Researcher: The target is a predicted HicB-family nuclease of the RNase H fold from Synergistales, possibly just one domain: MSRSDRYRYPAILGYDVPTGRYYVLWPDLPGCTTTADTEDQALGNAQEAMSLHLWGMEDDGDPIPPPTPIQHLNLSEYEEDGNKFVVILVEIWMPSFRERMATKQRKEQVNASA

The starting binder is a nanobody, numbered sequentially along its chain: QVQLVESGGGLVQAGDSLRVSCAGSGFTFRKYAVGWFRQAPGKEREFVASINPLDNTEYADSVRGRFTISRDNAESMMYLQMNSLKPEDTAVYYCAARKLTYQPLLSPEEYAYWGQGTQVTVSS

Computed backbone of the complex, before any changes:
Amino acid sequence: MSRSDRYRYPAILGYDVPTGRYYVLWPDLPGCTTTADTEDQALGNAQEAMSLHLWGMEDDGDPIPPPTPIQHLNLSEYEEDGNKFVVILVEIWMPSFRERMATKQRKEQVNASA
Amino acid sequence: QVQLVESGGGLVQAGDSLRVSCAGSGFTFRKYAVGWFRQAPGKEREFVASINPLDNTEYADSVRGRFTISRDNAESMMYLQMNSLKPEDTAVYYCAARKLTYQPLLSPEEYAYWGQGTQVTVSS
Repeated sequence: MSRSDRYRYPAILGYDVPTGRYYVLWPDLPGCTTTADTEDQALGNAQEAMSLHLWGMEDDGDPIPPPTPIQHLNLSEYEEDGNKFVVILVEIWMPSFRERMATKQRKEQVNASA
Repeated sequence: QVQLVESGGGLVQAGDSLRVSCAGSGFTFRKYAVGWFRQAPGKEREFVASINPLDNTEYADSVRGRFTISRDNAESMMYLQMNSLKPEDTAVYYCAARKLTYQPLLSPEEYAYWGQGTQVTVSS
């Protein structure tokens, strides 16, 4: 099974006027979503959410779908929602996230042994 | 086979504290977002609190500041510490789980696995 150290996927960054919240969706990663109160938070949350989602897919041995190039994205579904949105590219560096999760697991094991 | 088992419910008086627990088995607990829902008679289940695999938490407004969710991945346990209990907190409390989500899941439909529930009754 092939893992990549770097992933880059297009995402929809939208704004929901009734709630005043930002949201992020990934057309290529069903079930990967996040929201936030500010745009900066939404971008930071997007890094964390995509990292966790892909880490879990790697760990389960799931096939990881290739990112859709921007020129091939079908945006009609998101246009029908009527929300203002933009397309962003989210890029993550997996070795740092994998080490973070491994460190967390080691700390949990040490505390259980005490 | 995934199982979630709640415990620790009971009858308490308004103003008291109570801690309910959820034991998970049959899955890798640290990989799951886990949460608490509650249901009073004649009402729909409502979100109470959640904690994701990165330990980010979310609370319903009605319990924020009074309830604290936590998890112990080494023991496959989730907890809800409920302080300053009110009669309107009376409900069956359910634990729920969904694999690998960062986003707080506020709707019952988002969760794949459920416990049987534990009754919490708060008398005035």

Where does it sit?

Modeller: The site is mostly helical, covering target residues from Asn45 to Asp60 and from Phe97 to Ala112, plus strand residues including Thr33 to Thr35. The structures and outcomes are all model predictions, with no experimental test behind them.

Researcher: Each step modifies the best design so far. The first is Pro53→Ile/Thr101→Ile. In CDR2, Pro53 rests on target Leu52, which CDR3's Thr101 only grazes.

Modeller: The pair is predicted to be deleterious, and no reliable pose emerges. Proline may hold the loop in shape, but either swap could be responsible.

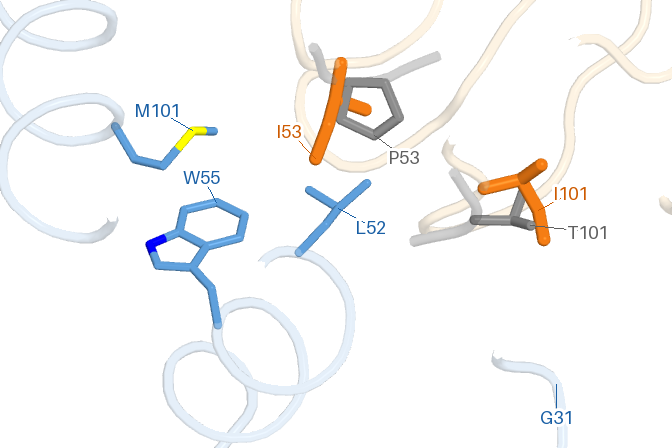
Pro53→Ile/Thr101→Ile near target Leu52 and Trp55, with old side chains gray, new ones orange and target residues blue. In every panel, a dashed line is a polar contact in that particular model; a bond that most other predictions lack is treated as absent in the text.

Researcher: What about Arg30→His/Asp55→Glu? CDR1's Arg30 lies against target Gln105, and CDR2's Asp55 forms a salt bridge with target Lys104.

Modeller: Computed binding goes down, and the placement becomes uncertain. Histidine has less reach and glutamate more, so either might misalign a contact.

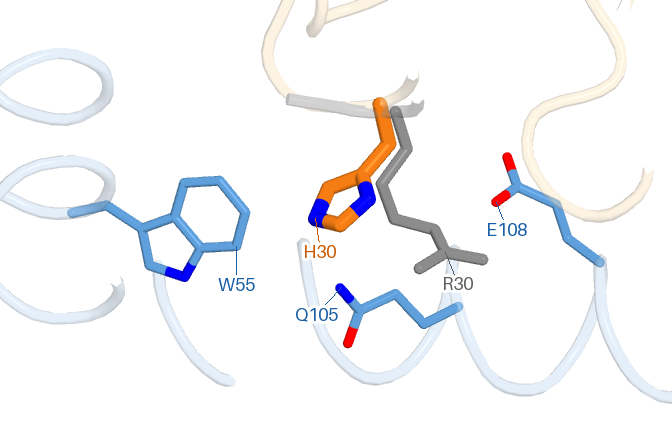
Arg30→His with target Trp55, Gln105 and Glu108.

Researcher: Next is Asn56→Arg/Arg98→Gln. Asn56 in CDR2 has no stable partner, and Arg98 in CDR3 brushes target Gly31.

Modeller: This is computed to be favorable, and both swaps are kept. Arg56 skims target Thr34 and Asn45, Gln98 makes no lasting contact, and binder Leu54 now meets target Glu48. Those modest changes don't clearly explain the gain.

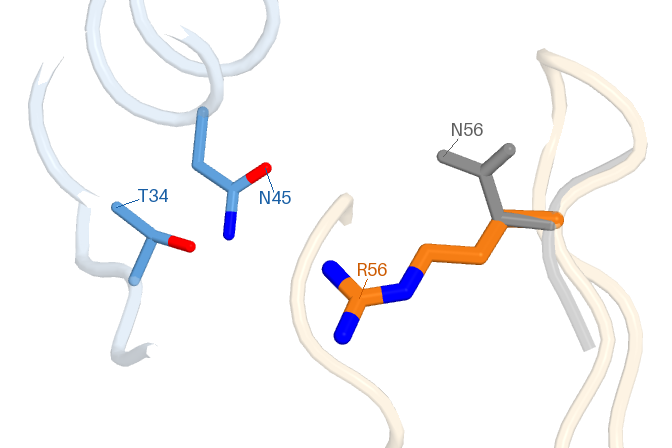
Asn56→Arg with target Thr34 and Asn45.

Researcher: And Tyr102→Gly? This CDR3 tyrosine packs against target Thr34, Asn45, Glu48 and Ala49, and hydrogen-bonds to Asn45.

Modeller: It is expected to be a weaker binder. Glycine scarcely reaches target Thr33 and Ala49, and binder Leu100 leaves target Trp55. Binder Arg56 gains a salt bridge to Glu48, apparently too little to replace the ring.

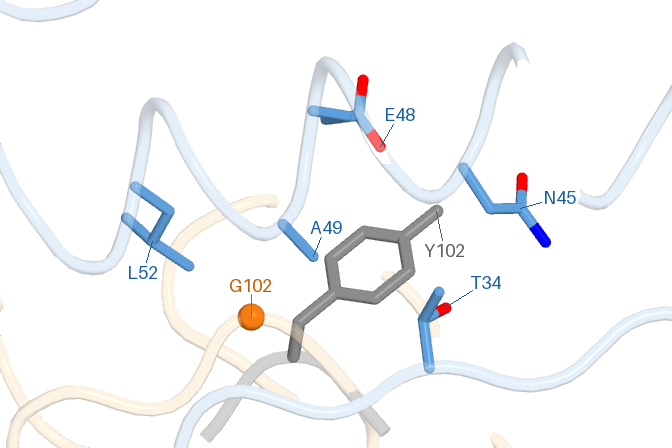
Tyr102→Gly with target Thr34, Asn45, Glu48 and Ala49.

Researcher: Pro53→Trp/Tyr102→Ile changes that tyrosine along with the proline on target Leu52.

Modeller: Computed binding drops sharply, with no trustworthy pose. Tryptophan may crowd the helix, and branched isoleucine can't copy tyrosine's flat ring or hydrogen bond.

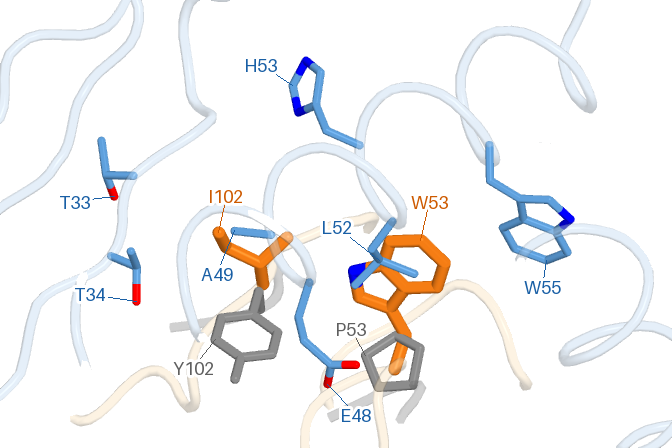
Pro53→Trp/Tyr102→Ile laid onto the earlier pose, with target Glu48, Ala49, Leu52 and Trp55.

Researcher: How about Lys31→Arg/Tyr102→Arg? Besides the tyrosine, this replaces a CDR1 lysine that lies on target Trp55 and Asp59 and pairs with Asp59 and Asp60.

Modeller: That is predicted to be strongly deleterious, and the model can't settle on a pose. Position 31 keeps its charge, so I suspect the lost tyrosine, though the two swaps aren't separated.

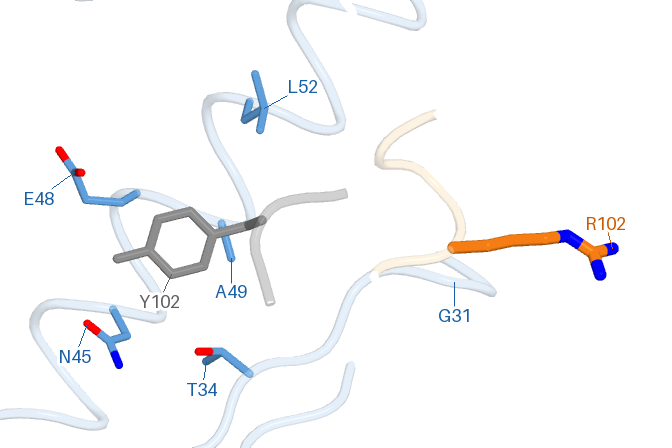
Tyr102→Arg laid onto the earlier pose, with target Thr34, Asn45, Glu48 and Ala49.

Researcher: Then Leu100→Phe, in CDR3, where leucine touches target Trp55 and Gly56?

Modeller: It is predicted to be neutral, so leucine stays. The ring covers target His53, Gly56 and Met57 but leaves Trp55, seemingly an even trade.

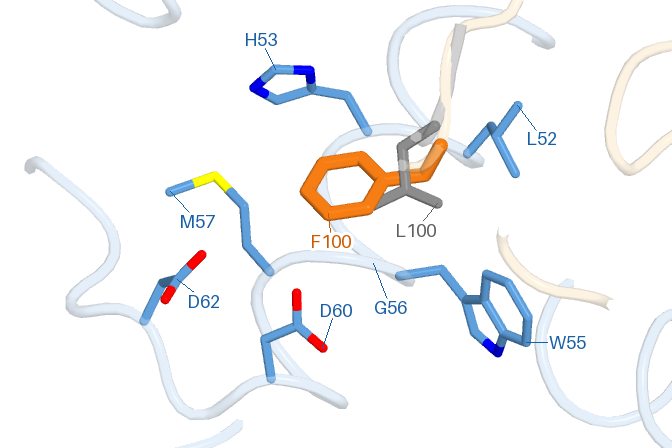
Leu100→Phe with target His53, Trp55, Gly56 and Met57.

Researcher: What does Tyr102→Ser do to the packing and hydrogen bond around target Asn45?

Modeller: The variant is inferior by the score. Serine touches only target Ala49, even though binder Arg30 and Arg56 gain salt bridges to Asp59 and Glu48. A hydroxyl on such a short side chain probably can't span the site.

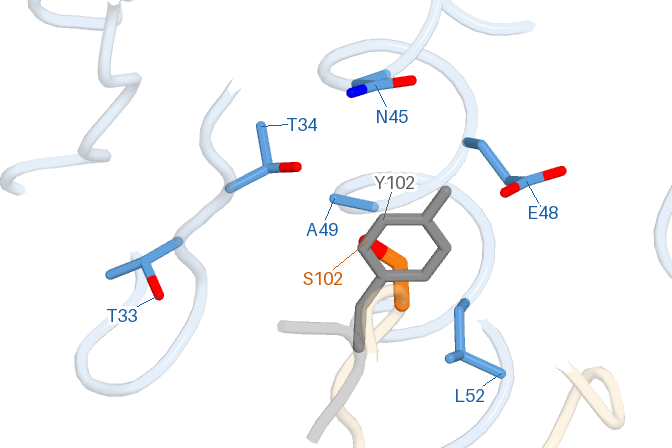
Tyr102→Ser with target Thr34, Asn45, Glu48 and Ala49.

Researcher: And Leu100→Tyr, again replacing the leucine on target Trp55 and Gly56?

Modeller: Computed binding goes up substantially, making this the best design so far. Tyrosine covers target His53, Gly56 and Met57 as phenylalanine does, and adds a hydrogen bond to target Asp62. That comparison points to the hydroxyl.

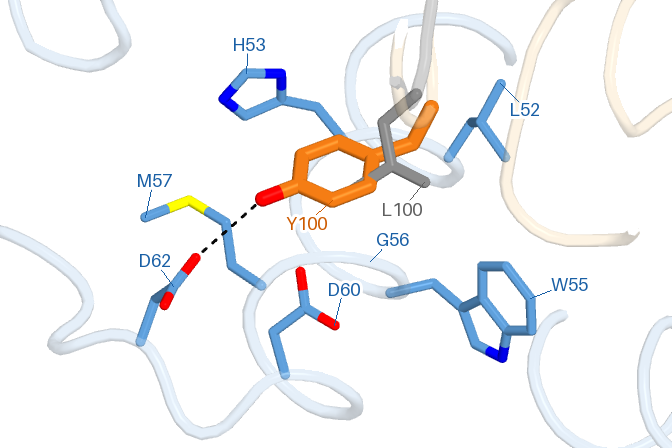
Leu100→Tyr with target His53, Gly56, Met57 and Asp62.

Researcher: Now Tyr100→Phe/Pro104→Leu. Tyr100 has that bond to target Asp62, while CDR3's Pro104 has no steady contact.

Modeller: This is expected to be a much weaker binder. Phe100 lies on target Gly56 and Asp60 without the hydrogen bond, and Leu104 finds no partner. The missing hydroxyl is a plausible cause.

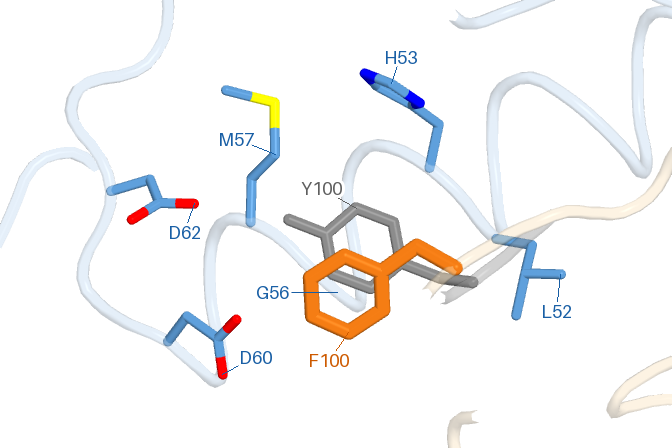
Tyr100→Phe with target Gly56, Asp60 and Asp62.

Researcher: Tyr100→Phe/Ser107→Ile removes the same hydroxyl, along with a CDR3 serine that has no regular partner.

Modeller: It is computed to be highly unfavorable. The ring keeps its packing but loses the Asp62 bond, Ile107 adds no contact, and binder Arg30 comes off target Trp55. The hydroxyl is again the likely loss.

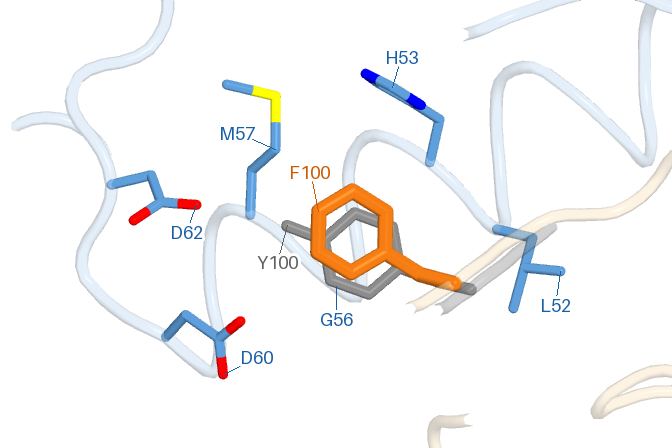
Tyr100→Phe with target His53, Gly56, Met57 and Asp62.

Researcher: What about Leu54→Tyr/Arg56→Gln in CDR2? Leu54 sits against target Glu48, Phe97 and Met101, and Arg56 grazes target Asn45.

Modeller: Computed binding falls steeply, leaving no dependable pose. Tyrosine may be too large for leucine's partly hydrophobic niche, though Gln56 could contribute.

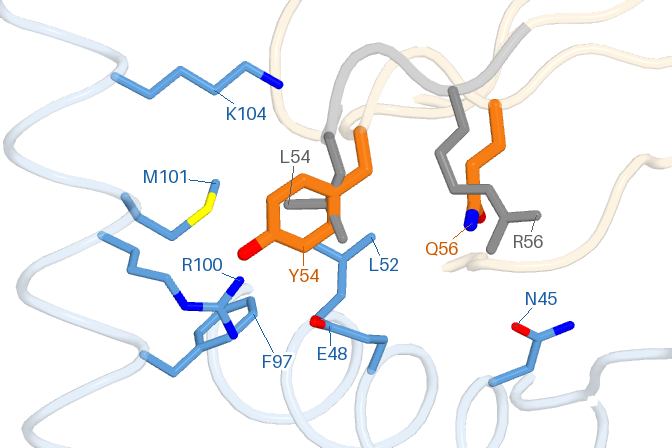
Leu54→Tyr/Arg56→Gln with target Asn45, Glu48, Phe97 and Met101.

Researcher: And Tyr100→Arg, replacing the ring that covers target His53, Gly56 and Met57 and bonds to Asp62?

Modeller: The two are level by the score, and tyrosine stays. Arginine forms a salt bridge with Asp62 and a backbone hydrogen bond with His53. The binder's CDR2 gains contacts, while its Tyr102 loses target Asn45 and its Arg30 loses Trp55. A positive tip appears to suit this acidic patch too.

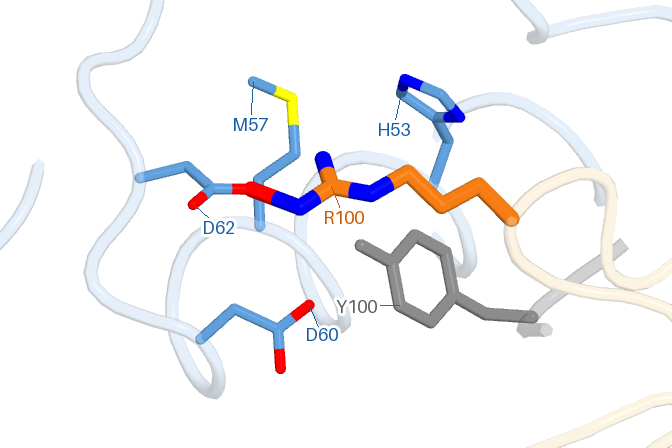
Tyr100→Arg, with the old binder laid onto the new pose beside target His53, Asp60 and Asp62.

Researcher: Next, Pro104→Leu/Tyr111→Asp. Neither CDR3 residue touches the target consistently.

Modeller: The pair is predicted to be strongly beneficial, and both carry forward. Neither new residue makes steady contact, but binder Tyr100 now packs against target Trp55 and hydrogen-bonds to Asp59, and binder Leu54 gains target Arg100. Binder Arg30 and Lys31 lose some packing. The loop may be settling differently, though neither swap can be credited alone.

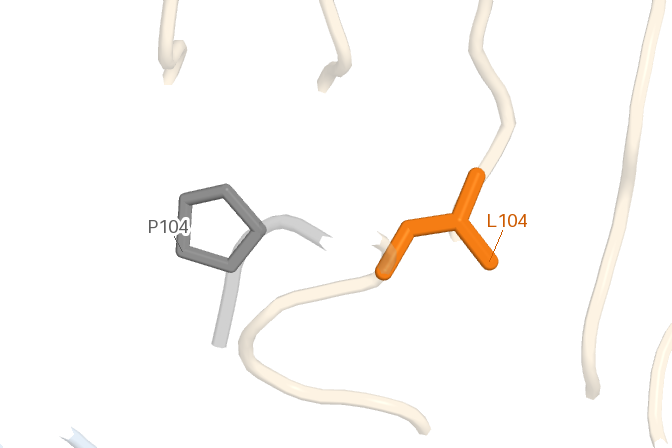
Pro104→Leu, with no target residue close enough to draw.

Researcher: Then Leu54→Gly/Tyr100→Gln? Leu54 now contacts target Glu48, Phe97, Arg100 and Met101, while binder Tyr100 spans target Trp55, Gly56, Asp59 and Asp60.

Modeller: That is far inferior by the score, with no convincing pose. Shrinking two well-packed side chains together probably removes too much contact surface.

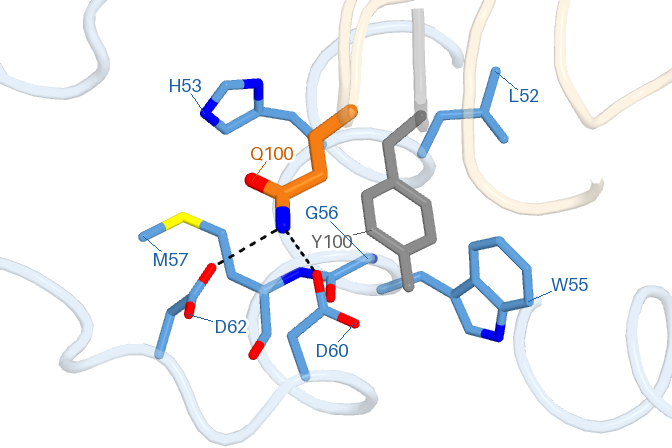
Tyr100→Gln with target His53, Trp55, Gly56 and Asp60.

Researcher: How does Arg56→Asn/Tyr100→Phe fare? Arg56 just reaches target Asn45, and Tyr100 bonds to target Asp59.

Modeller: Computed binding hardly changes, so neither is adopted. Phe100 keeps most of the packing without the hydrogen bond, while Asn56 gains one to target Glu48. That may compensate, or the hydroxyl may matter less in this arrangement.

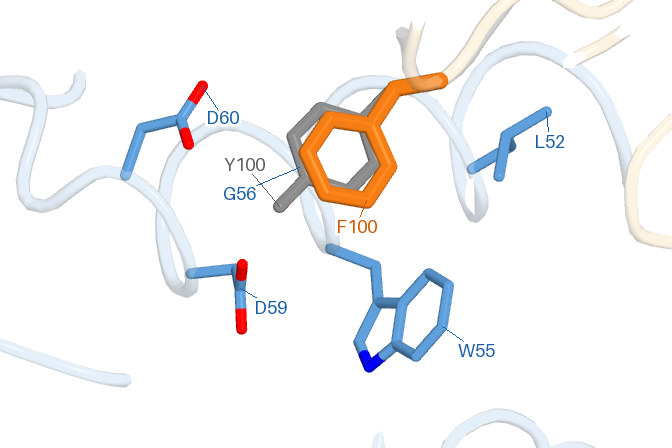
Tyr100→Phe with target Trp55, Gly56 and Asp59.

Researcher: And Leu54→Glu/Tyr102→Thr? Leu54 fills its niche by target Phe97. Tyr102 now packs against target Asn45, Glu48, Ala49 and Leu52, hydrogen-bonding to the first two.

Modeller: This is computed to be very unfavorable, and the pose is unresolved. Glutamate would bring negative charge near Glu48 and hydrophobic residues, and threonine is probably too short.

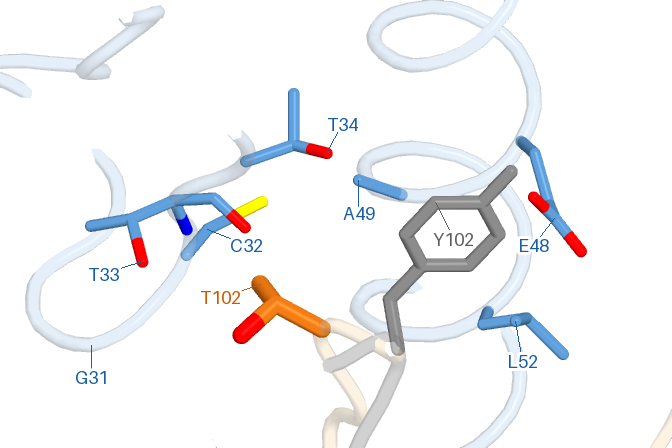
Tyr102→Thr with target Thr34, Glu48, Ala49 and Leu52.

Researcher: What about Tyr102→Asp alone, replacing those same contacts?

Modeller: Computed binding goes down a long way. Aspartate bonds to target Thr34 and touches Ala49, but sits close to the like-charged Glu48. Binder Tyr100 loses target Trp55, while binder Lys31, Leu54 and Arg56 pick up contacts. Repulsion probably compounds the loss of the ring.

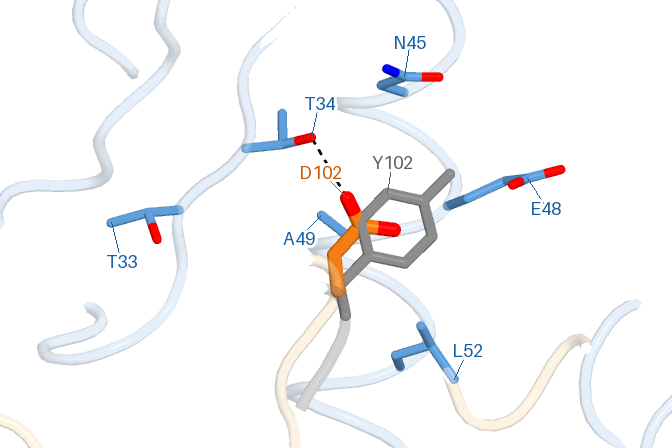
Tyr102→Asp with target Thr34, Asn45, Glu48 and Ala49.

Researcher: Which design comes out best overall?

Modeller: The one carrying Asn56→Arg/Arg98→Gln/Leu100→Tyr/Pro104→Leu/Tyr111→Asp. It has a confidently modelled interface and is expected to be a much stronger binder than the start: QVQLVESGGGLVQAGDSLRVSCAGSGFTFRKYAVGWFRQAPGKEREFVASINPLDRTEYADSVRGRFTISRDNAESMMYLQMNSLKPEDTAVYYCAAQKYTYQLLLSPEEDAYWGQGTQVTVSS

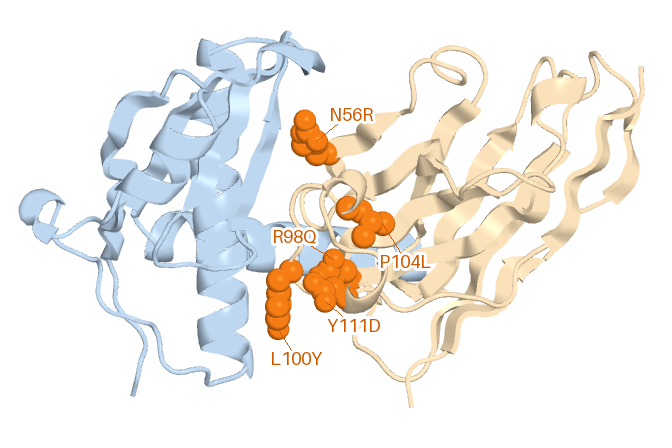
The final complex, with the target pale blue, the binder pale orange and the changed side chains as orange spheres.

Researcher: So what does this target want?

Modeller: The predictions favor two CDR3 tyrosines along the helix running from target Asn45 to Asp60. At binder position 102, they favor a ring with a hydroxyl reaching Asn45 and Glu48. Small side chains do worse there, and an acid especially so. At binder position 100, they favor a large side chain with a hydrogen-bond donor for the target's aspartates. Arginine matches tyrosine in one setting, and phenylalanine does so only alongside Asn56.

In CDR2, they favor keeping Pro53 on target Leu52 and a medium-sized hydrophobic residue at 54 against Phe97 and Met101, although those positions change only in paired swaps.

Around this core, binder Lys31, Lys99 and Asp55 pair with target Asp59, Asp60 and Lys104, respectively. Binder Arg30 and Asn73 hydrogen-bond to target Gln105 and Glu108, and binder Gln103 and Leu106 hold the threonine strand. CDR3 positions away from the surface are worth varying, but the predictions argue against stripping the packed side chains or putting negative charge beside target Glu48.